# Design review: a nanobody against an AsnC family regulator

The starting design was a 124-residue nanobody, modelled against a strand and a neighbouring helix of an AsnC family transcriptional regulator from Rhodobacterales. All structures and binding outcomes were computed, not measured.

Target sequence: MSTCVFIQIRCRPGTTYRVAEEIALREIHSELYSTSGNFDLLMKLYIPKGEDVGVYINDHLLDIDGIERSLTTMTFKVF

Starting design: EVQLVESGGGVVQPGRSLRLSCAASGFTFSDSPMHWVRQAPGKGLEWIGNIWLGGMTNYNPSLKSLVTISRDDSTNTLYLQMNSLRAEDTAIYYCAKNKDGIFVYGAPEYLDYWGKGTLVTVSS

Here is the predicted structure of the unmutated complex.
């Protein structure tokens, strides 16, 4: 089964739209929102079964120019 | 209980290389991503990078060409190799670990366990 994770992303000033557009082009997210607070984007995605969470995020997200910080929270149970 | 102990700091001349070590205990080291962070005098925390299970690394882009993070799971030791050191690299260097269930990139404020640090002074 795939693992559902939520990723909060902080972007360099002025790059949030470009980062969001690149995420959309890669088709990796289930949901993607702009947010207020210490992060600029909130993304929901599913990590494919058998993939390491850190490796998957590294390979599919972290090379996008504009990402300064991210925080991934794993989920365990859907109610 | 998680314990992290950094070593290898000291005074070095500009242009030289230095390798720092972090001895880890109190958790399954091979299952844990590990981080290096530094704090220059009068400055905030600067995330250097992390290393994941199996050796995958992520680096602060501003430091990527200067540092290499490695780990030895057989000795529970994390390493930071620094090359071509400059006066601006003078800082206290910390190893750090996040709680299980999160992945941290670029955000040292979300790291939960810290060593006491080792001072690196780059000076002639």
């Amino acid at each position: 089964m795939s693992t559902c994770v939520f990723i909060q992303i902080r972007c360099r000033p002025g790059t949030t739209y470009r980062v969001a557009e690149e995420i959309a082009l890669r088709e990796i997210h289930s949901e993607l929102y702009s947010t207020s607070g210490n992060f600029d984007l909130l993304m929901k995605l599913y990590i494919p079964k058998g993939e390491d969470v850190g490796v998957y995020i590294n390979d599919h997200l972290l090379d996008i120019d504009g990402i300064e910080r991210s925080l991934t929270t794993m989920t365990f149970k859907v109610f | 209980e998680v314990q992290l102990v950094e070593s290898g700091g000291g005074v070095v001349q500009p242009g030289r290389s230095l390798r720092l070590s972090c001895a880890a205990s109190g958790f399954t080291f091979s299952d844990s991503p590990m981080h290096w962070v530094r704090q220059a005098p009068g400055k905030g925390l600067e995330w250097i990078g992390n290393i994941w299970l199996g050796g995958m690394t992520n680096y602060n882009p501003s430091l990527k060409s200067l540092v290499t993070i490695s780990r030895d799971d057989s000795t529970n030791t994390l390493y930071l190799q620094m090359n071509s050191l400059r006066a601006e690299d003078t800082a206290i260097y910390y190893c750090a670990k996040n709680k299980d269930g999160i992945f941290v990139y670029g955000a040292p404020e979300y790291l939960d366990y810290w060593g006491k640090g080792t001072l690196v002074t780059v000076s002639s």

Numbering runs sequentially along each chain and follows no antibody scheme. CDR3 lay along the target strand, with binder Gly101, Phe103 and Tyr105 making backbone hydrogen bonds to target Met74, Thr72 and Ser70, respectively. Binder Ile102 and Tyr110 rested on target Leu71, while binder Ala107 and Glu109 met target Arg69. In CDR2, Trp52 and Met56 leaned on the target helix at Gly54, Val55 and Asn58.

Each candidate was built from and compared with the baseline, the best design up to that point.

## 1. Tyr105 to Thr and Tyr110 to Phe

Against the starting design, Tyr105 to Thr with Tyr110 to Phe was predicted to bind worse. Binder Tyr105 had lain against target Leu62, Glu68 and Arg69, and Tyr110 against target Phe39 and Leu71. The candidate had no reliable pose, and either the lost ring at 105 or the lost hydroxyl at 110 could have been responsible.

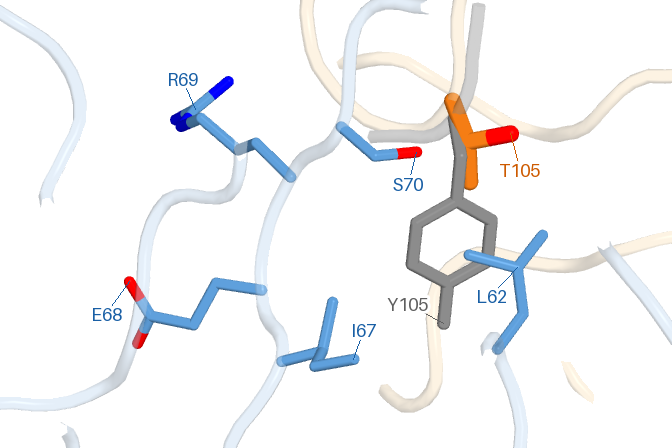
Tyr105 to Thr near target Leu62, Glu68 and Arg69, with the old side chain gray, the new one orange and target residues blue. In every panel, a dashed line is a polar contact in that particular model; the discussion ignores those that don't recur across predictions.

## 2. Phe103 to Trp and Tyr110 to Arg

Phe103 to Trp and Tyr110 to Arg, placed in the baseline, shifted predicted binding very unfavorably. Binder Phe103 had rested on target Thr72, and Tyr110 on a hydrophobic patch. The pair enlarged one ring and exchanged the other for a charge, but the complex was too uncertain to show what either did.

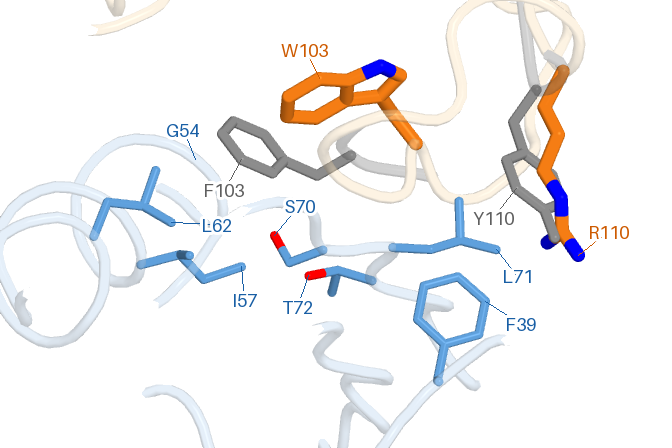
Phe103 to Trp and Tyr110 to Arg, overlaid on the earlier pose, with target Phe39, Leu71 and Thr72.

## 3. Met56 to Asn and Gly101 to Val

Introducing Met56 to Asn and Gly101 to Val gave much looser predicted binding. Binder Met56 had covered target Val55 and Asn58, while Gly101 bonded to the backbone of target Met74. Valine may have crowded that close approach, though without a dependable pose its effect could not be separated from that of asparagine.

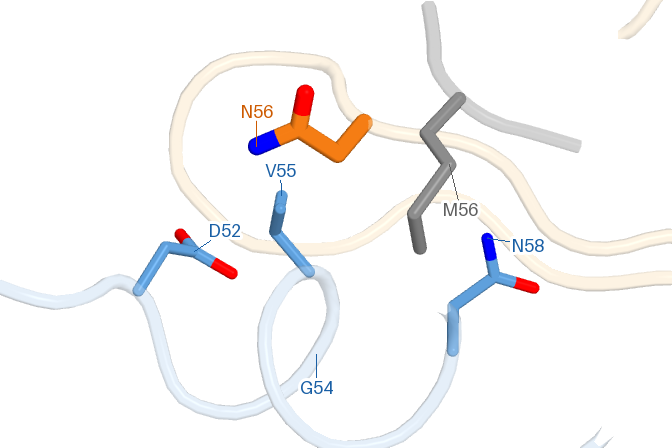
Met56 to Asn beside target Val55 and Asn58.

## 4. Phe103 to Leu and Tyr105 to Ala

Predicted affinity after Phe103 to Leu and Tyr105 to Ala turned out far lower. Both binder positions had paired with the target strand, at Thr72 and Ser70, and the candidate could not be placed with confidence. Leucine and alanine can make the same backbone bonds, so the loss probably involved packing by one or both rings.

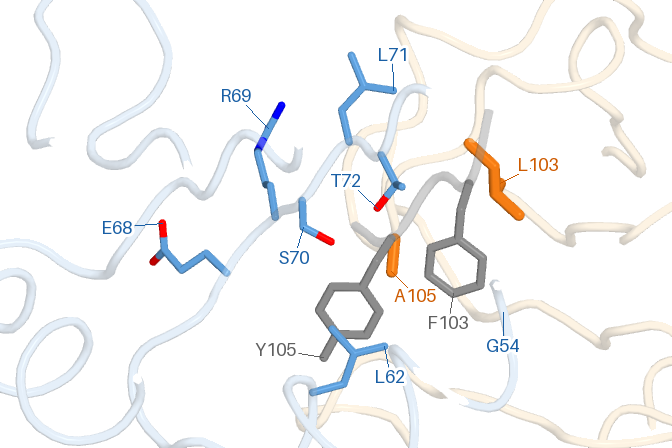
Phe103 to Leu and Tyr105 to Ala, overlaid on the earlier pose, with target Leu62, Ser70 and Thr72.

## 5. Phe103 to Trp

Compared with the baseline, Phe103 to Trp alone was predicted to bind far better. Tryptophan kept the backbone bond and packing at target Thr72 and also reached target Val53 and Met74. Its larger ring seemed to fill this nonpolar surface more completely, although binder Ile102 eased away from target Leu71.

The replacement was carried forward. It also pointed to Arg110 as the damaging part of candidate 2.

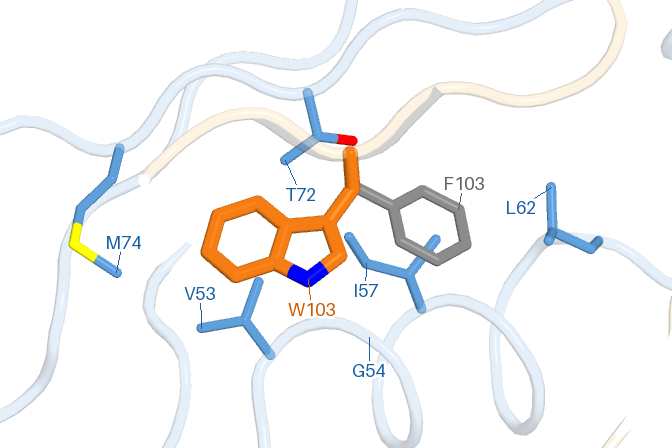
Phe103 to Trp among target Val53, Thr72 and Met74.

## 6. Glu109 to Asp and Tyr110 to Phe

Placed in the new baseline, Glu109 to Asp and Tyr110 to Phe moved computed binding sharply for the worse. Binder Asp109 still formed a salt bridge with target Arg69, and Phe110 still covered target Phe39 and Leu71. The contacts therefore did not explain why this conservative pair cost so much.

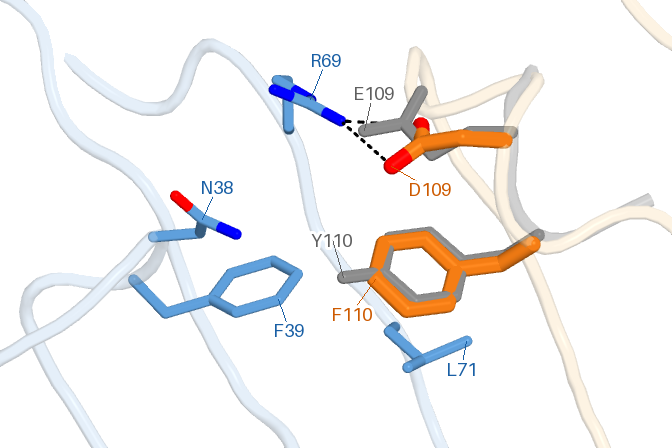
Glu109 to Asp and Tyr110 to Phe with target Asn38, Phe39, Arg69 and Leu71.

## 7. Asn58 to Leu and Val104 to Ala

With binder Asn58 to Leu and Val104 to Ala introduced, modelled binding was far looser. The binder's Asn58 had hydrogen-bonded to the target's Asn58, whereas binder Val104 only grazed target Ser70 and Leu71. Leucine's side chain cannot make that bond, a plausible cause, but no trustworthy pose emerged and neither replacement was tried alone.

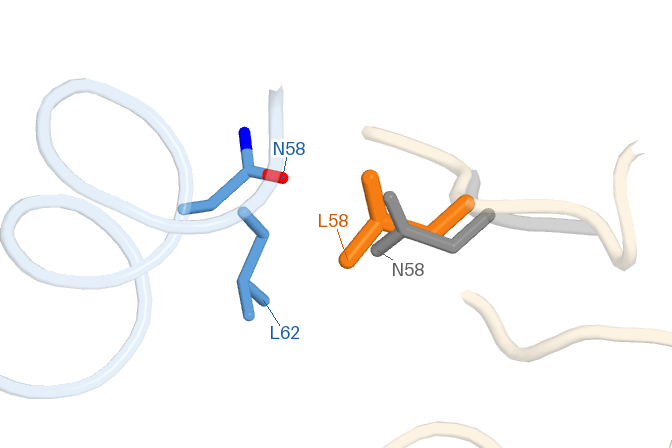
Binder Asn58 to Leu opposite target Asn58 and Leu62.

## 8. Gly54 to Ser

Expected affinity following binder Gly54 to Ser came out much lower. The glycine had made no consistent target contact, and serine merely brushed target Val55, so the contacts offered little explanation.

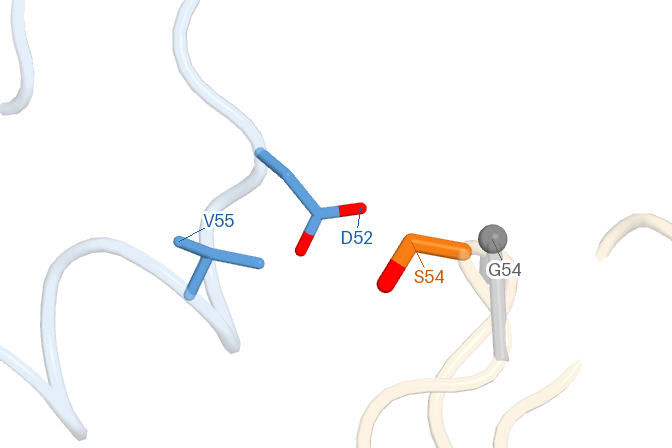
Binder Gly54 to Ser near target Asp52 and Val55, with the old binder overlaid on the new pose.

## 9. Tyr105 to Trp

Relative to the baseline, Tyr105 to Trp was predicted to bind far worse. Tyrosine had fitted against target Leu62, Glu68 and Arg69 while its backbone bonded to target Ser70. With tryptophan the placement became uncertain, suggesting that the wider ring system did not suit this site.

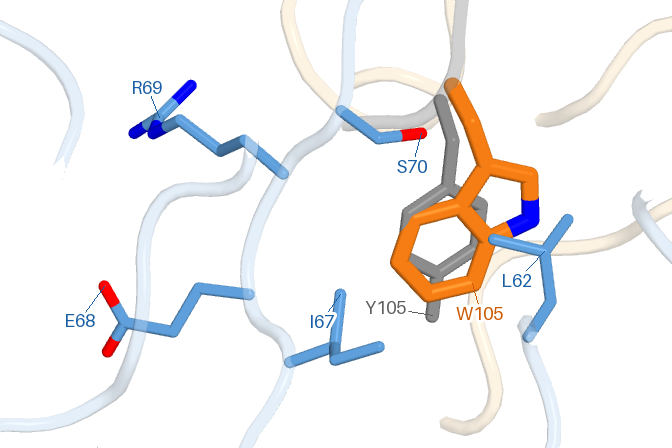
Tyr105 to Trp beside target Leu62, Glu68, Arg69 and Ser70.

## 10. Leu53 to Ile and Gly101 to Tyr

Leu53 to Ile and Gly101 to Tyr, added to the baseline, weakened predicted binding greatly. Binder Leu53 had only skimmed target Asp52, while Gly101 paired with target Met74. No convincing pose remained. A bulky ring at the backbone pairing was the likelier cause, though the pair did not isolate it.

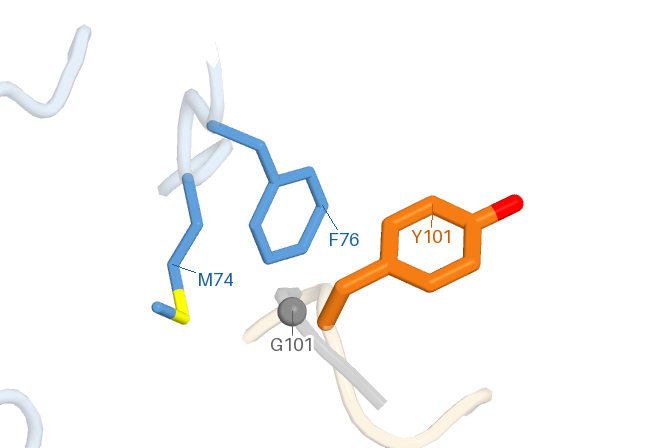
Gly101 to Tyr near target Met74 and Phe76.

## 11. Trp103 to Leu and Glu109 to Thr

Bringing in Trp103 to Leu and Glu109 to Thr produced far looser computed binding. Leucine offered less surface than the tryptophan that had spanned target Val53, Thr72 and Met74, and threonine lacked the charge to pair with target Arg69. Either loss could have mattered, and the pose was too doubtful to tell.

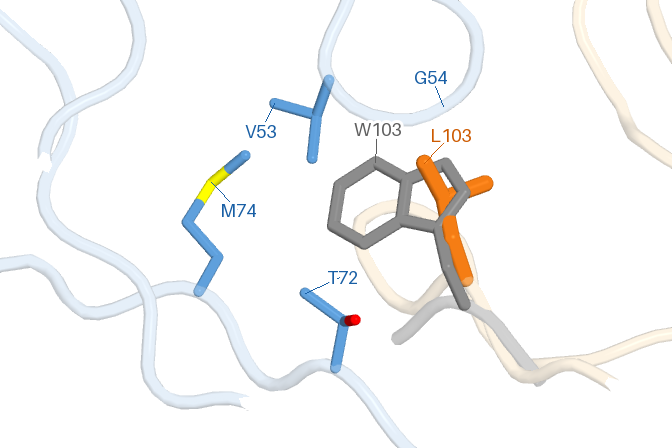
Trp103 to Leu, overlaid on the earlier pose, with target Val53, Thr72 and Met74.

## 12. Gly54 to Ser and Met56 to Arg

Predicted affinity after binder Gly54 to Ser and Met56 to Arg turned out far higher. Where methionine had rested on target Val55 and Asn58, arginine lay against Asn58 and formed a salt bridge with target Asp59. Binder Ser54 touched target Asp52 and Val55 only lightly.

Because serine alone had harmed the same baseline, the gain was attributable to Arg56, whose polar, charged end probably suited this acidic part of the helix better than methionine. Both replacements were carried forward.

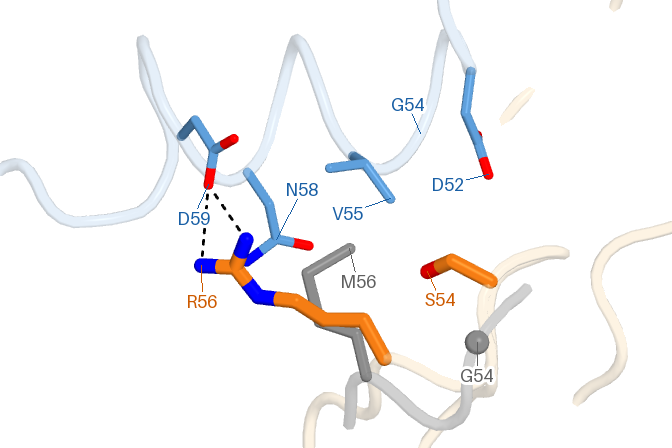
Binder Gly54 to Ser and Met56 to Arg with target Asp52, Val55, Asn58 and Asp59.

## 13. Gly101 to Met

Set against the updated baseline, Gly101 to Met was predicted to bind far worse. Glycine had bonded to the backbone of target Met74, and methionine left no credible pose. Consistent with the valine and tyrosine candidates, this single replacement suggested that the position needed glycine's small size or backbone freedom.

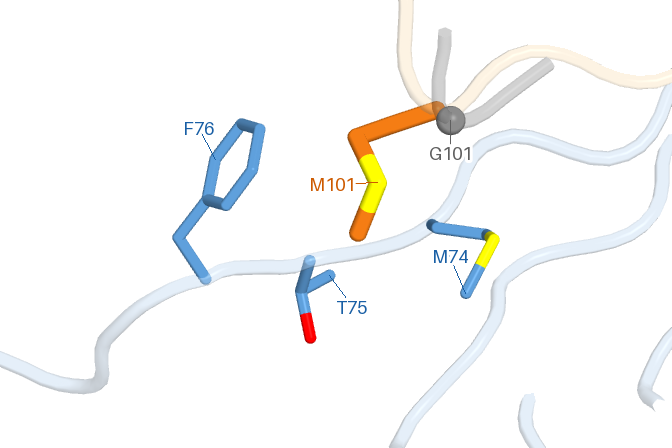
Gly101 to Met alongside target Met74, Thr75 and Phe76.

## 14. Tyr105 to Leu and Glu109 to Asp

Tyr105 to Leu and Glu109 to Asp, once in the baseline, shifted modelled binding very unfavorably. Leucine removed the flat ring that had met target Leu62, Glu68 and Arg69, while aspartate shortened the acid paired with that same arginine. Both may have disturbed the fit around it, but the new contacts could not be read reliably.

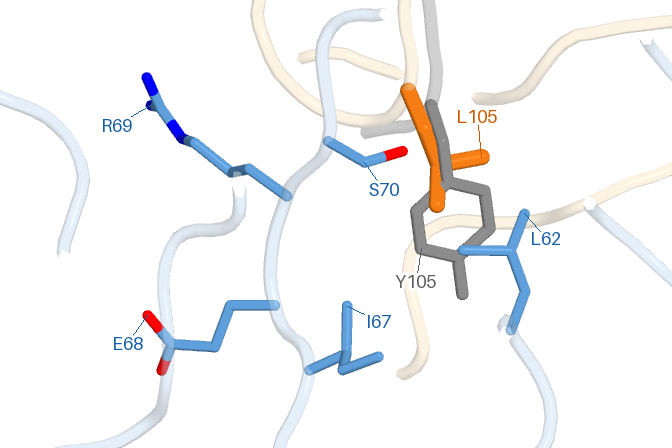
Tyr105 to Leu near target Leu62, Glu68 and Arg69.

## 15. Trp52 to Gln and Ile102 to Lys

Introducing Trp52 to Gln and Ile102 to Lys led to looser predicted binding. Binder Trp52 had covered target Gly54 and Val55 and hydrogen-bonded to target Asn58; glutamine kept only the Gly54 contact. Binder Arg56 also lost its packing against target Asn58.

Binder Lys102 settled on target Leu71, which isoleucine had only grazed, and binder Trp103 gained contact with target Gly54. These additions apparently did not offset the losses along the helix.

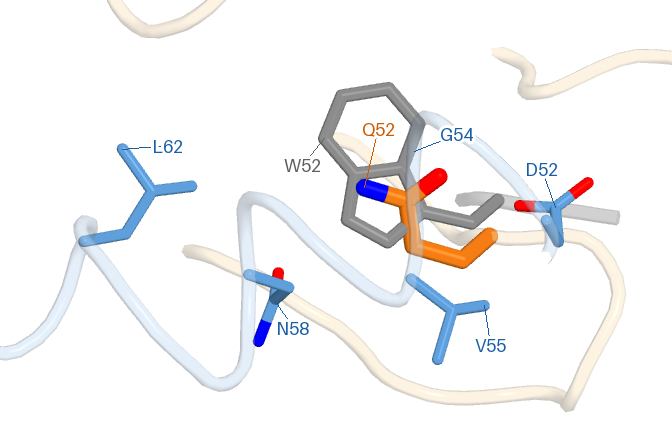
Trp52 to Gln facing target Gly54, Val55 and Asn58.

## 16. Trp52 to Asn

Computed affinity following Trp52 to Asn was far lower. Asparagine also retained only the contact with target Gly54. Binder Trp103 traded its packing on target Val53, Thr72 and Met74 for Gly54 and Ile57, and binder Ile102 met target Thr73. The large ring at 52 thus appeared both to cover the helix and to help keep CDR3 seated.

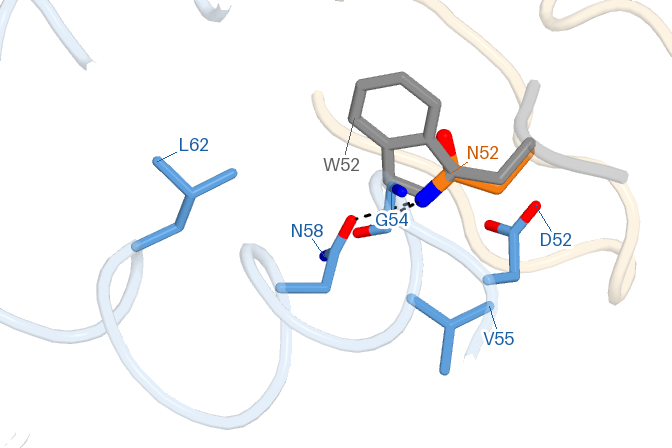
Trp52 to Asn facing target Gly54, Val55 and Asn58.

## 17. Leu53 to Thr and Ser54 to Arg

Against the baseline, Leu53 to Thr with Ser54 to Arg was predicted to bind better. Threonine lay against target Asp52 and hydrogen-bonded to it, where leucine had hardly made contact. Binder Arg54, like serine, only brushed target Asp52 and Val55. Nearby, binder Trp52 moved its packing from target Val55 to Asn58, and binder Arg56 from target Asn58 to Val55 and Asp59.

The new hydrogen bond and the added positive charge near an aspartate could each have helped. Both replacements were carried forward.

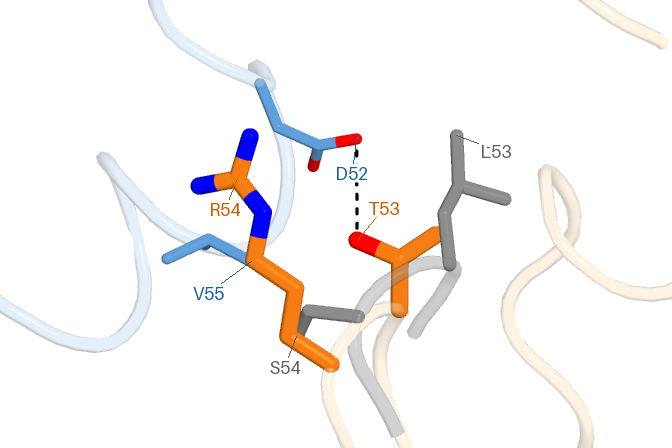
Leu53 to Thr and Ser54 to Arg beside target Asp52 and Val55.

## 18. Arg56 to Asn

Arg56 to Asn, placed in that baseline, left predicted binding about where it was. Asparagine gave up the salt bridge to target Asp59 and only skimmed target Val55, Asn58 and Asp59, while binder Arg54 settled against Val55. The bridge was evidently dispensable here, perhaps because Arg54 compensated or because a polar residue at 56 was enough. The baseline kept Arg56.

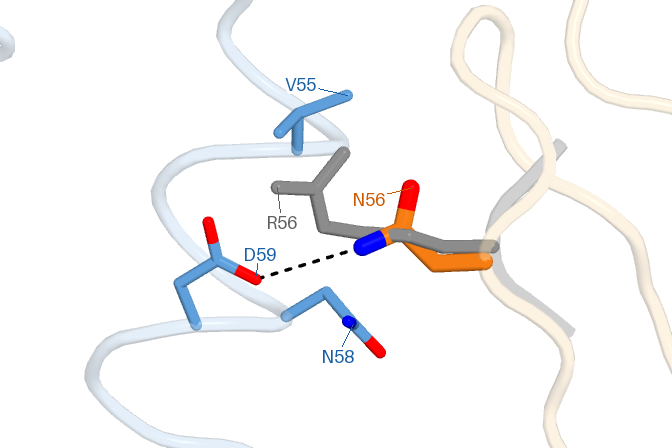
Arg56 to Asn near target Val55, Asn58 and Asp59.

## The best design

Candidate 17 was the best overall: EVQLVESGGGVVQPGRSLRLSCAASGFTFSDSPMHWVRQAPGKGLEWIGNIWTRGRTNYNPSLKSLVTISRDDSTNTLYLQMNSLRAEDTAIYYCAKNKDGIWVYGAPEYLDYWGKGTLVTVSS

It differed from the start by Leu53 to Thr, Gly54 to Arg, Met56 to Arg and Phe103 to Trp. Its predicted binding was far better than that of the starting design, and its interface was modelled with confidence.

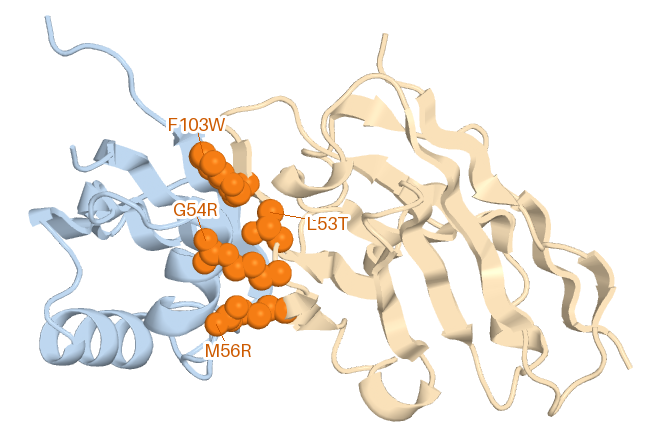
The whole final complex, with the target pale blue, the binder pale orange and side chains that differ from the start as orange spheres.

## What this target wants from a binder

Along the target strand, the predictions favored backbone pairing through binder positions 101, 103 and 105, each with its own preferred residue. These were glycine at 101 opposite target Met74, tryptophan at 103 across target Val53, Thr72 and Met74, and tyrosine at 105 against target Leu62, Glu68 and Arg69. The best designs also kept binder Glu109 paired with target Arg69 and binder Tyr110 over target Phe39 and Leu71, although those positions were only changed alongside others.

Along the helix, the predictions favored tryptophan at binder 52 with polar neighbours: Thr53 bonded to target Asp52, binder Asn58 bonded to target Asn58, and arginine near the target's aspartates. Position 56 accepted asparagine once Thr53 and Arg54 were present.

The clearest changes to avoid were added bulk at binder 101, a small amide at 52, tryptophan at 105 and arginine at 110. Every candidate with a smaller residue at 105 also lost ground, as did the conservative Asp109 and Phe110 pair. Serine at 54 was unfavorable alone yet part of a large predicted gain with Arg56, so CDR2 replacements are best assessed together with their neighbours.